Biochemist: How does a small helical binder cover a patch of methionines and aromatic rings while also satisfying the lysines and polar loops around it? That is the problem posed by this bacterial DUF1801 domain-containing protein.

The target sequence is: MASSRATTVEEYLAELPSDRRAAIETVRRVILDNLPSGFEEGMQYGMPTYYVPLSVHPDTYNGQPLMVAALASQKGYMAVYLMTIYARPELRSWFETAYRATGKRFDAGKSCVRFRTLDDLPLELVGEAIAKVDLETFVAVFEESRKAVRAKPAAEGKKAASTGKATAAAAKKAPSTAKKAASKAKA

The starting minibinder is: PKILTEEEIEEIVEVIDEMNEEKPDQSDPIEVIIVLDFLGIDIEDLVEFTENPDEIREMVKDYFSEDEIELLLRLVARLRRRRRRR

A model of the two together, with the target as the first chain:
């Protein structure tokens, strides 16, 4: 990925080599055709993103809109980033099973699928994955995930010193310093 | 506690590009950023306030593989170096 200064998805696409542009445009169309109501398209971190507008959910840790998906052309591959799948284990399991059933090359990270050509990417499945979680549900999943991060690390890592187990709520993060806690308190 | 400025975002993107140029087959540094944002873990807090790599590792071990943790540690270190030069 170049250090793109593009401020719109159209500018980003215009900067791509023609084969990469055609592939990314195709995936973009699949995303837009399946994106639930209320999400928007824009640019974050130098790439196209699909997100909950700050006007709808302003409470993010860093002032960036909460991203549900993203699409990027990297040097050696293209990638689709799908955040709902990594927040929901049953959706992740469904996605991997369905992808492998296509017989296509499966090259995935924790939150992304990498592809070199459209032949590697099952477009209908990507569309289904995008459509799975509406905006309100996605925000709720995000809020539960960040509560879990804040509640979990040391107590659960001590494997269920069963009482006081941080199952949902309170024990929050790995024991960063007081400065870390103070930073969160400002939010 | 602070909103990422345009300058900070550009710096993150530049570091990601550098890491990808050096090792194009590595795990995806963009994925690490996106997952941190989703988990509500502020990369700026990691850069500014978390000195010990083992503290970062303990914070994220349930969410990242070892390869992703090493990538995160490299990202934080590069951002920290850039901040010290400024």
């Amino acid at each position: 990925m170049a250090s793109s200064r593009a401020t719109t998805v159209e500018e980003y696409l215009a900067e791509l080599p023609s084969d990469r542009r055609a592939a990314i445009e195709t995936v973009r169309r699949v995303i837009l055709d399946n994106l639930p109501s209320g999400f928007e398209e824009g640019m974050q971190y130098g790439m196209p993103t699909y997100y909950v507008p700050l006007s709808v959910h302003p409470d993010t840790y860093n002032g960036q809109p909460l991203m549900v998906a993203a699409l990027a052309s990297q040097k050696g591959y293209m990638a689709v980033y799908l955040m709902t799948i990594y927040a929901r284990p049953e959706l992740r399991s469904w996605f991997e099973t369905a992808y492998r059933a296509t017989g296509k090359r499966f090259d995935a990270g924790k939150s992304c699928v990498r592809f070199r050509t459209l032949d590697d990417l099952p477009l209908e499945l990507v569309g289904e994955a995008i459509a799975k979680v509406d905006l309100e549900t996605f925000v709720a999943v995000f809020e539960e995930s960040r509560k879990a991060v804040r509640a979990k690390p040391a107590a659960e890592g001590k494997k269920a010193a069963s009482t006081g187990k941080a199952t949902a709520a309170a024990a929050k993060k790995a024991p960063s310093t007081a400065k870390k806690a103070a930073s969160k308190a400002k939010a | 506690p602070k909103i990422l400025t345009e300058e900070e975002i550009e710096e993150i993107v530049e570091v990601i590009d550098e890491m990808n140029e050096e090792k194009p087959d590595q795990s995806d540094p963009i994925e690490v950023i996106i997952v941190l944002d989703f988990l509500g873990i502020d990369i700026e807090d990691l850069v500014e306030f978390t000195e010990n790599p083992d503290e970062i590792r303990e914070m994220v071990k349930d969410y990242f593989s070892e390869d992703e943790i090493e990538l995160l540690l490299r990202l934080v270190a590069r951002l920290r170096r850039r901040r010290r030069r400024r």

Structural biologist: The binder lays its second helix across that patch, with its first helix beside target Y45. All structures and outcomes here come from computational prediction, and real binding may differ.

Biochemist: What does K61E do in the binder's fourth helix?

Structural biologist: It is computed to be neutral. The lysine has no lasting hold on the target, and the glutamate only grazes target K152. The starting design remains the current lead.

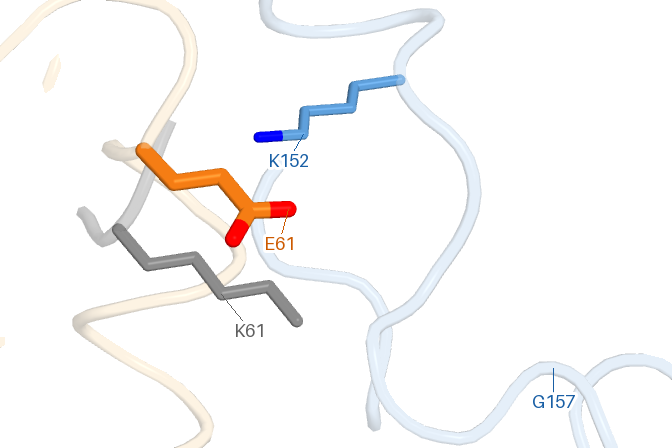
K61E near target K152 and G157, with the old side chain gray, the new one orange and target residues blue. Only one of the repeated predictions is pictured each time, with dashes for its possible hydrogen bonds; a bond that most other predictions lack is treated as absent in the text.

Biochemist: And I41F, in the loop after the second helix?

Structural biologist: The predicted effect is negligible. Isoleucine rests against target V149, whereas phenylalanine finds no stable partner and the binder shifts. That contact seems dispensable.

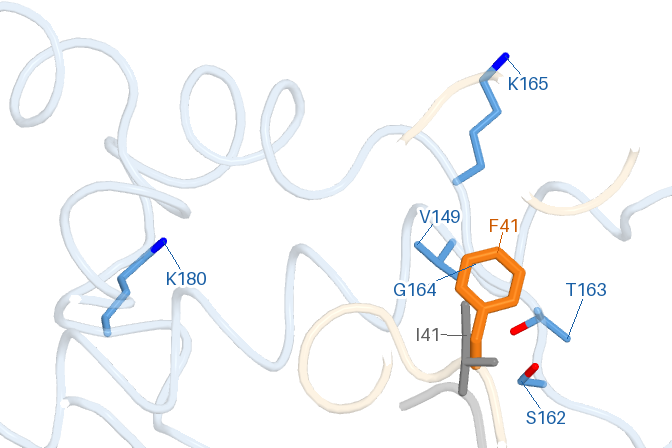
I41F with target V149 and residues S162 to K165.

Biochemist: What about E68Y, in the fifth helix?

Structural biologist: It is expected to hurt. Glutamate forms a salt bridge with target K110; tyrosine merely brushes target G109, and the binder moves. The lost charge pairing may contribute, as may the bulky ring.

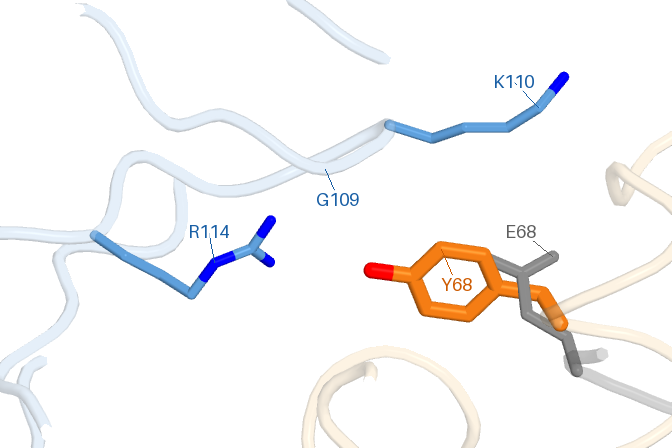
E68Y with target G109, K110 and R114.

Biochemist: How does the loop replacement D42W fare?

Structural biologist: It is level by the score. Tryptophan lies against target Y61, which aspartate scarcely reaches, but the binder repositions and the added contact brings no net benefit.

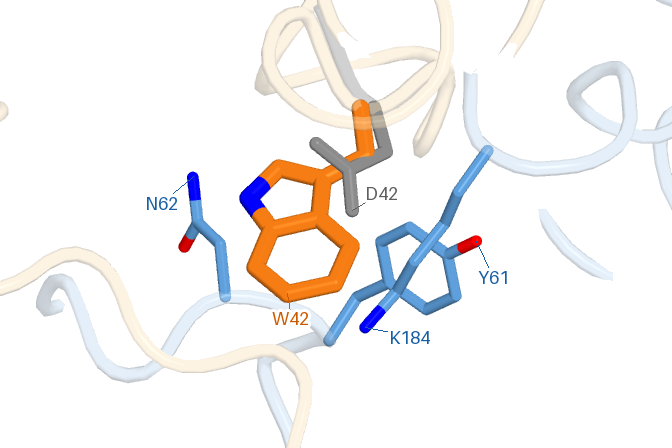
D42W with target Y61, N62 and K184.

Biochemist: What happens with I30M, in the second helix?

Structural biologist: It is predicted to improve binding and becomes the current lead. Methionine keeps isoleucine's contacts with target M47 and Y81 and also reaches target Y45. Its longer, flexible chain probably fits better between the rings. Binder E68 loses its salt bridge, so that pairing is evidently not essential.

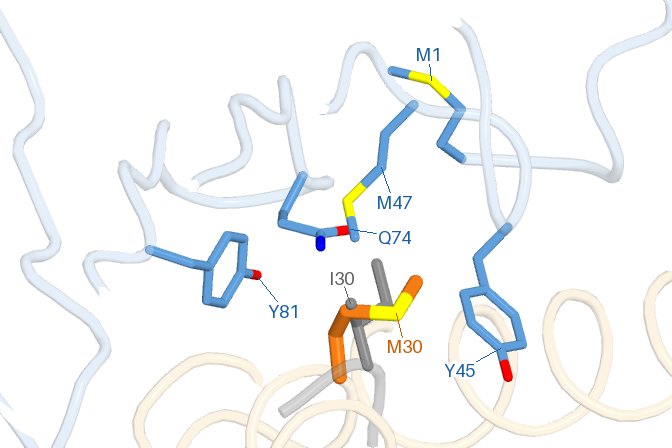
I30M with target Y45, M47, Q74 and Y81.

Biochemist: What of K2L, I33V, D37H and E55M together?

Structural biologist: Together they are computed to be neutral, so M30 alone carries forward. The binder shifts, and valine draws away from target Y45. Histidine keeps aspartate's hydrogen bond to that tyrosine but loses the one to target N62. Binder L2 and M55 make only glancing contacts.

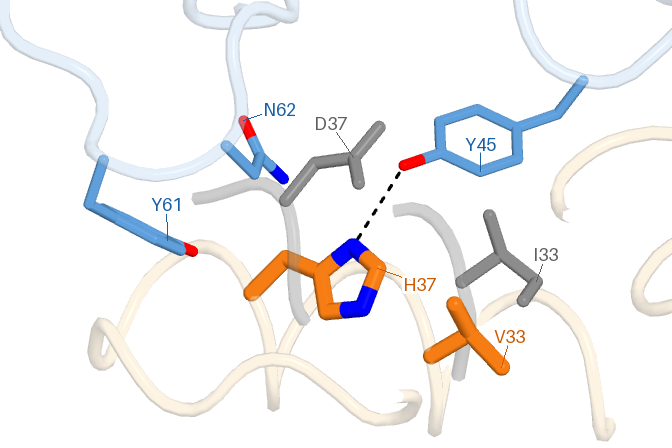
D37H and I33V with target Y45, Y61 and N62.

Biochemist: And L4E, I34E, F38V and E55Q?

Structural biologist: That is a large predicted loss, and the binder can no longer be placed reliably. In the current lead, I34 sits against target M47, M67, Y81 and M83, while F38 fills a pocket including target M83, Y86, F138 and F142. Putting a charge at the former and shrinking the latter plausibly undermines the hydrophobic core, though neither replacement is isolated.

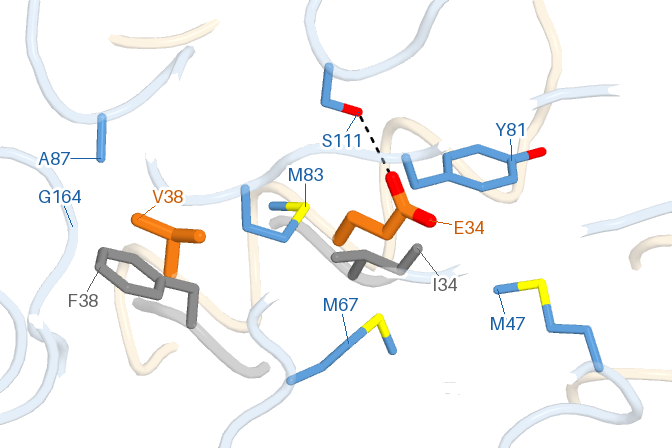
F38V and I34E with target M47, M67, Y81, M83 and A87.

Biochemist: How about E14R, S27D, E31L and D37I?

Structural biologist: This variant is far inferior by the score, and the binder is displaced. Binder E31 hydrogen-bonds to the target backbone from K110 to C112 and to the S111 side chain, while binder D37 bonds to target Y45 and N62. Leucine and isoleucine stay in contact but cannot make those bonds, a likelier cause than the peripheral replacements at 14 and 27.

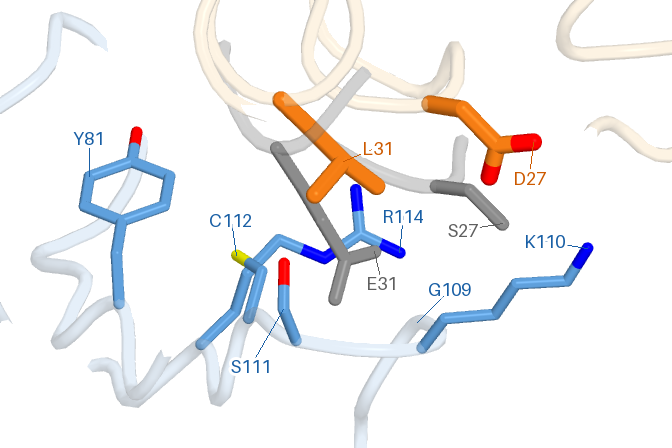
E31L and S27D with target Y81, G109 to C112, and R114.

Biochemist: What does L4Y do near the binder's N-terminus?

Structural biologist: The predicted outcome is essentially unchanged. Tyrosine gives up leucine's contact with target Y45 but keeps the bond to target N62, which runs between backbones and needs no particular side chain.

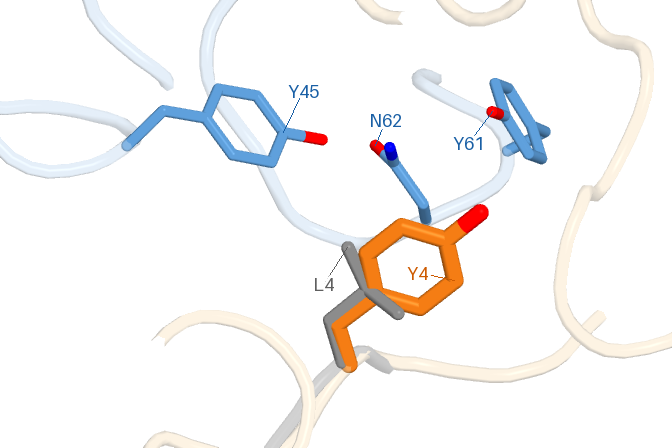
L4Y with target Y45, Y61 and N62.

Biochemist: And D17N, in the first helix?

Structural biologist: It is expected to make little difference. Contact moves from target A2 to M1, at the very end of that chain, where the charge appears unimportant.

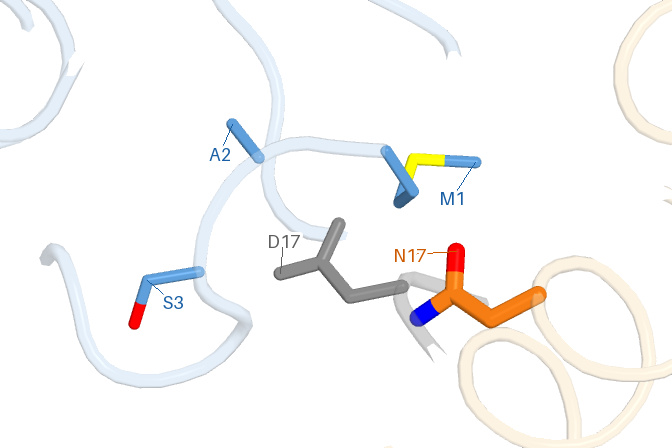
D17N with target M1, A2 and S3.

Biochemist: What about I3P?

Structural biologist: It ties by the score. Isoleucine leans on target G63, while proline only skims target N62 and G63, suggesting this loop side chain contributes little.

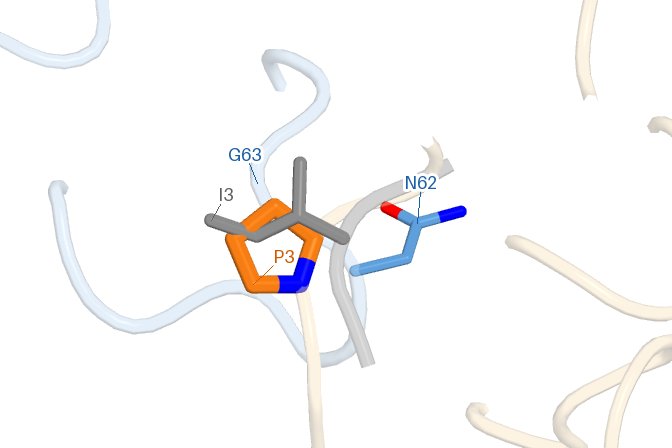
I3P with target N62 and G63.

Biochemist: How do P1S, E14D, E31D and I34F fare together?

Structural biologist: They are computed to be favorable, and all enter the current lead. F34 gives up isoleucine's contact with target M83, keeps M47, M67 and Y81, and adds Y45 and A70. D31 preserves glutamate's hydrogen bonds to the target's K110 to C112 loop with a shorter chain. Binder S1 and D14 have no sustained contacts, and binder E68 regains its salt bridge. Fuller hydrophobic packing and a less flexible polar anchor are plausible reasons, but their shares cannot be separated.

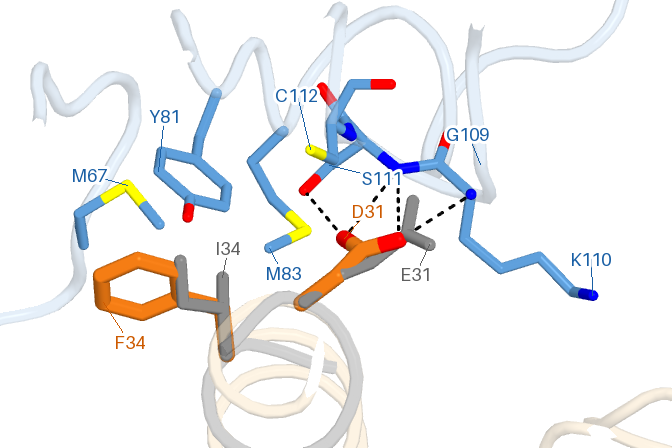
E31D and I34F with target M67, Y81, M83 and G109 to C112.

Biochemist: What follows from F34L, F38V, E55D and D62E?

Structural biologist: They are predicted to impair binding severely. Valine still meets target M83 and Y86 but loses the rest of phenylalanine's pocket, including target F138, V141 and F142. Binder L34 retains most of its position's contacts, E62 keeps the salt bridge to target K152, and D55 is peripheral. The underfilled pocket is the main suspect, although F38V again comes with other replacements.

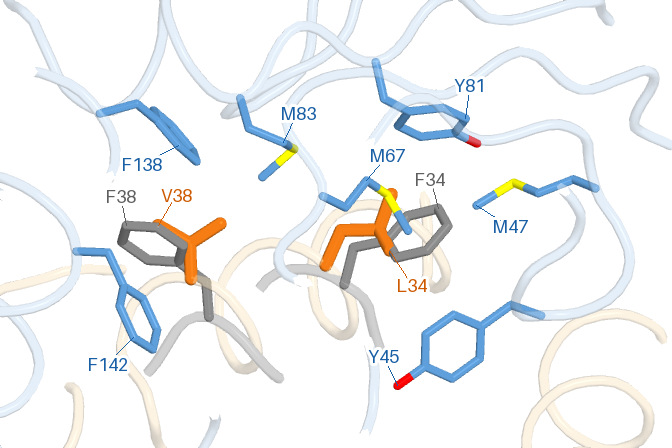
F34L and F38V with target Y45, M47, M67, Y81, M83, F138 and F142.

Biochemist: And E21P?

Structural biologist: There is no clear predicted gain or loss. The salt bridge to target K75 disappears, proline grazes target G76 and R114, and the binder shifts, releasing L4's backbone bond to target N62. New pairing between binder E6 and target R5 may compensate.

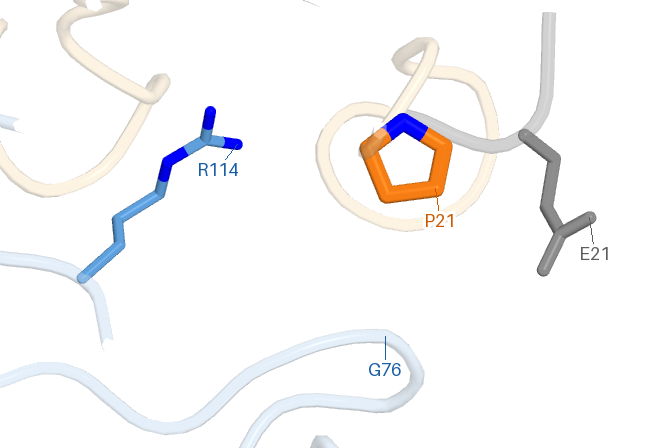
E21P with target G76 and R114, the old binder overlaid on the new pose.

Biochemist: What does I33V do by itself?

Structural biologist: It is computed to be neutral. Both side chains sit against target Y45, so the smaller one apparently suffices.

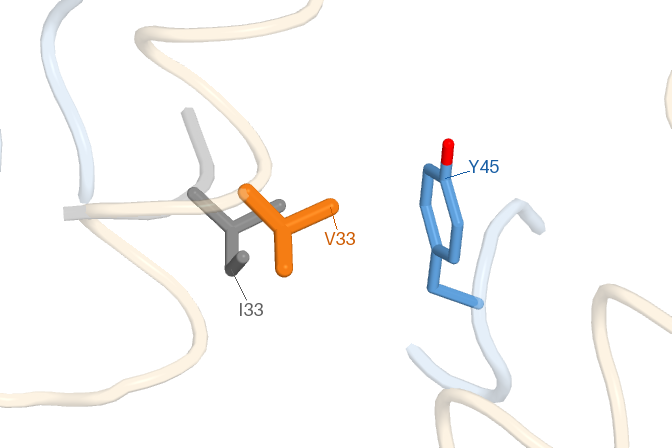
I33V with target Y45.

Biochemist: And K61E on the current lead?

Structural biologist: Again it is expected neither to help nor to hurt. Neither residue settles against the target, consistent with a position outside the interface.

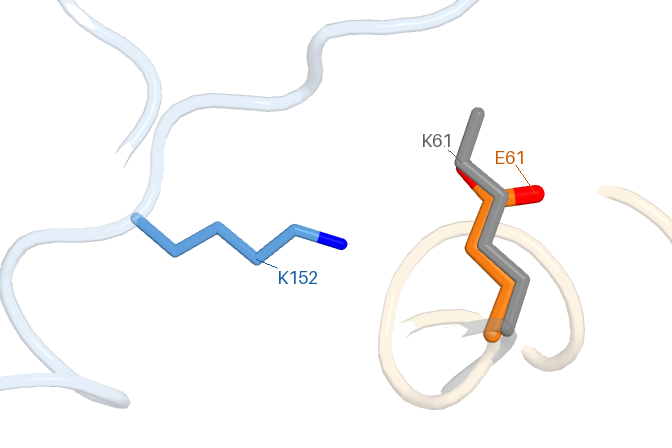
K61E with target K152.

Biochemist: What about D28N, just before the second helix?

Structural biologist: It is computed to be unfavorable. Aspartate hydrogen-bonds to target Y77 and Y81, but asparagine keeps only the Y81 bond. The binder shifts, and its D31 loses the bond to the target's C112 backbone. A carboxylate, accepting hydrogen bonds at both oxygens, probably bridges the tyrosine hydroxyls better than an amide.

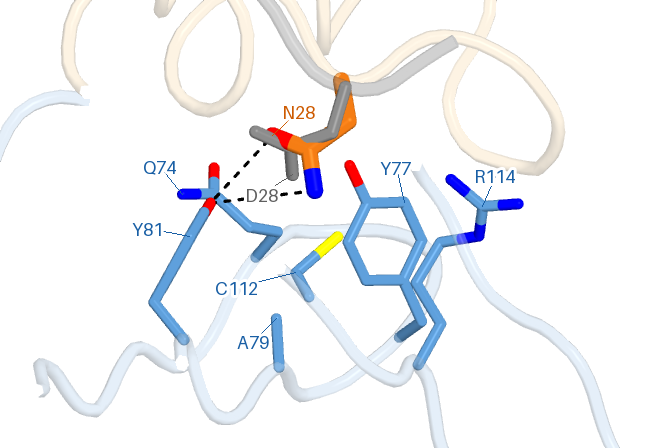
D28N with target Q74, Y77, Y81, C112 and R114.

Biochemist: Which design is best overall?

Structural biologist: The one carrying P1S, E14D, I30M, E31D and I34F. It is far superior to the start by the score, with a confidently predicted interface.

Its sequence is: SKILTEEEIEEIVDVIDEMNEEKPDQSDPMDVIFVLDFLGIDIEDLVEFTENPDEIREMVKDYFSEDEIELLLRLVARLRRRRRRR

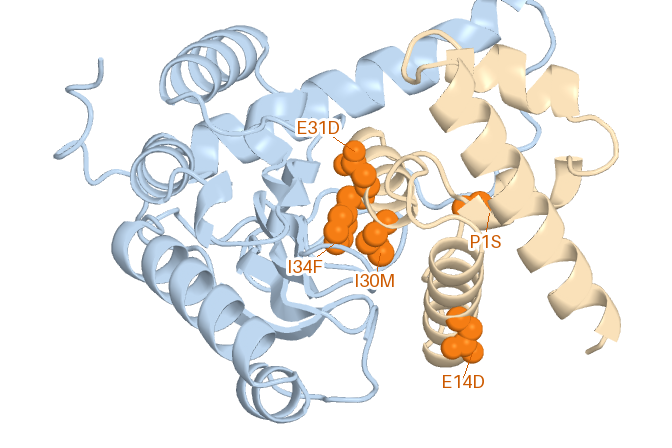
The final complex, with the target pale blue, the binder pale orange and side chains that differ from the start as orange spheres.

Biochemist: So what does this target want from a binder?

Structural biologist: The predictions favor large hydrophobic side chains along the binder's second helix: M30 against target Y45, M47 and Y81, F34 beside it, and F38 in the pocket lined by target M83, Y86, F138 and F142. Around these they favor carboxylates, with binder D28 meeting target Y77 and Y81, and D31 holding the target's K110 to C112 loop. Binder position 37 seems to suit a hydrogen-bonding partner for target Y45, and position 68 prefers glutamate to tyrosine. Binder positions 3, 17, 21, 41, 42 and 61 tolerate the replacements tried.

They argue against an amide at binder position 28 and, on evidence from combined replacements only, against a charge at 34, a small side chain at 38, or aliphatic residues in place of the polar anchors at 31 and 37.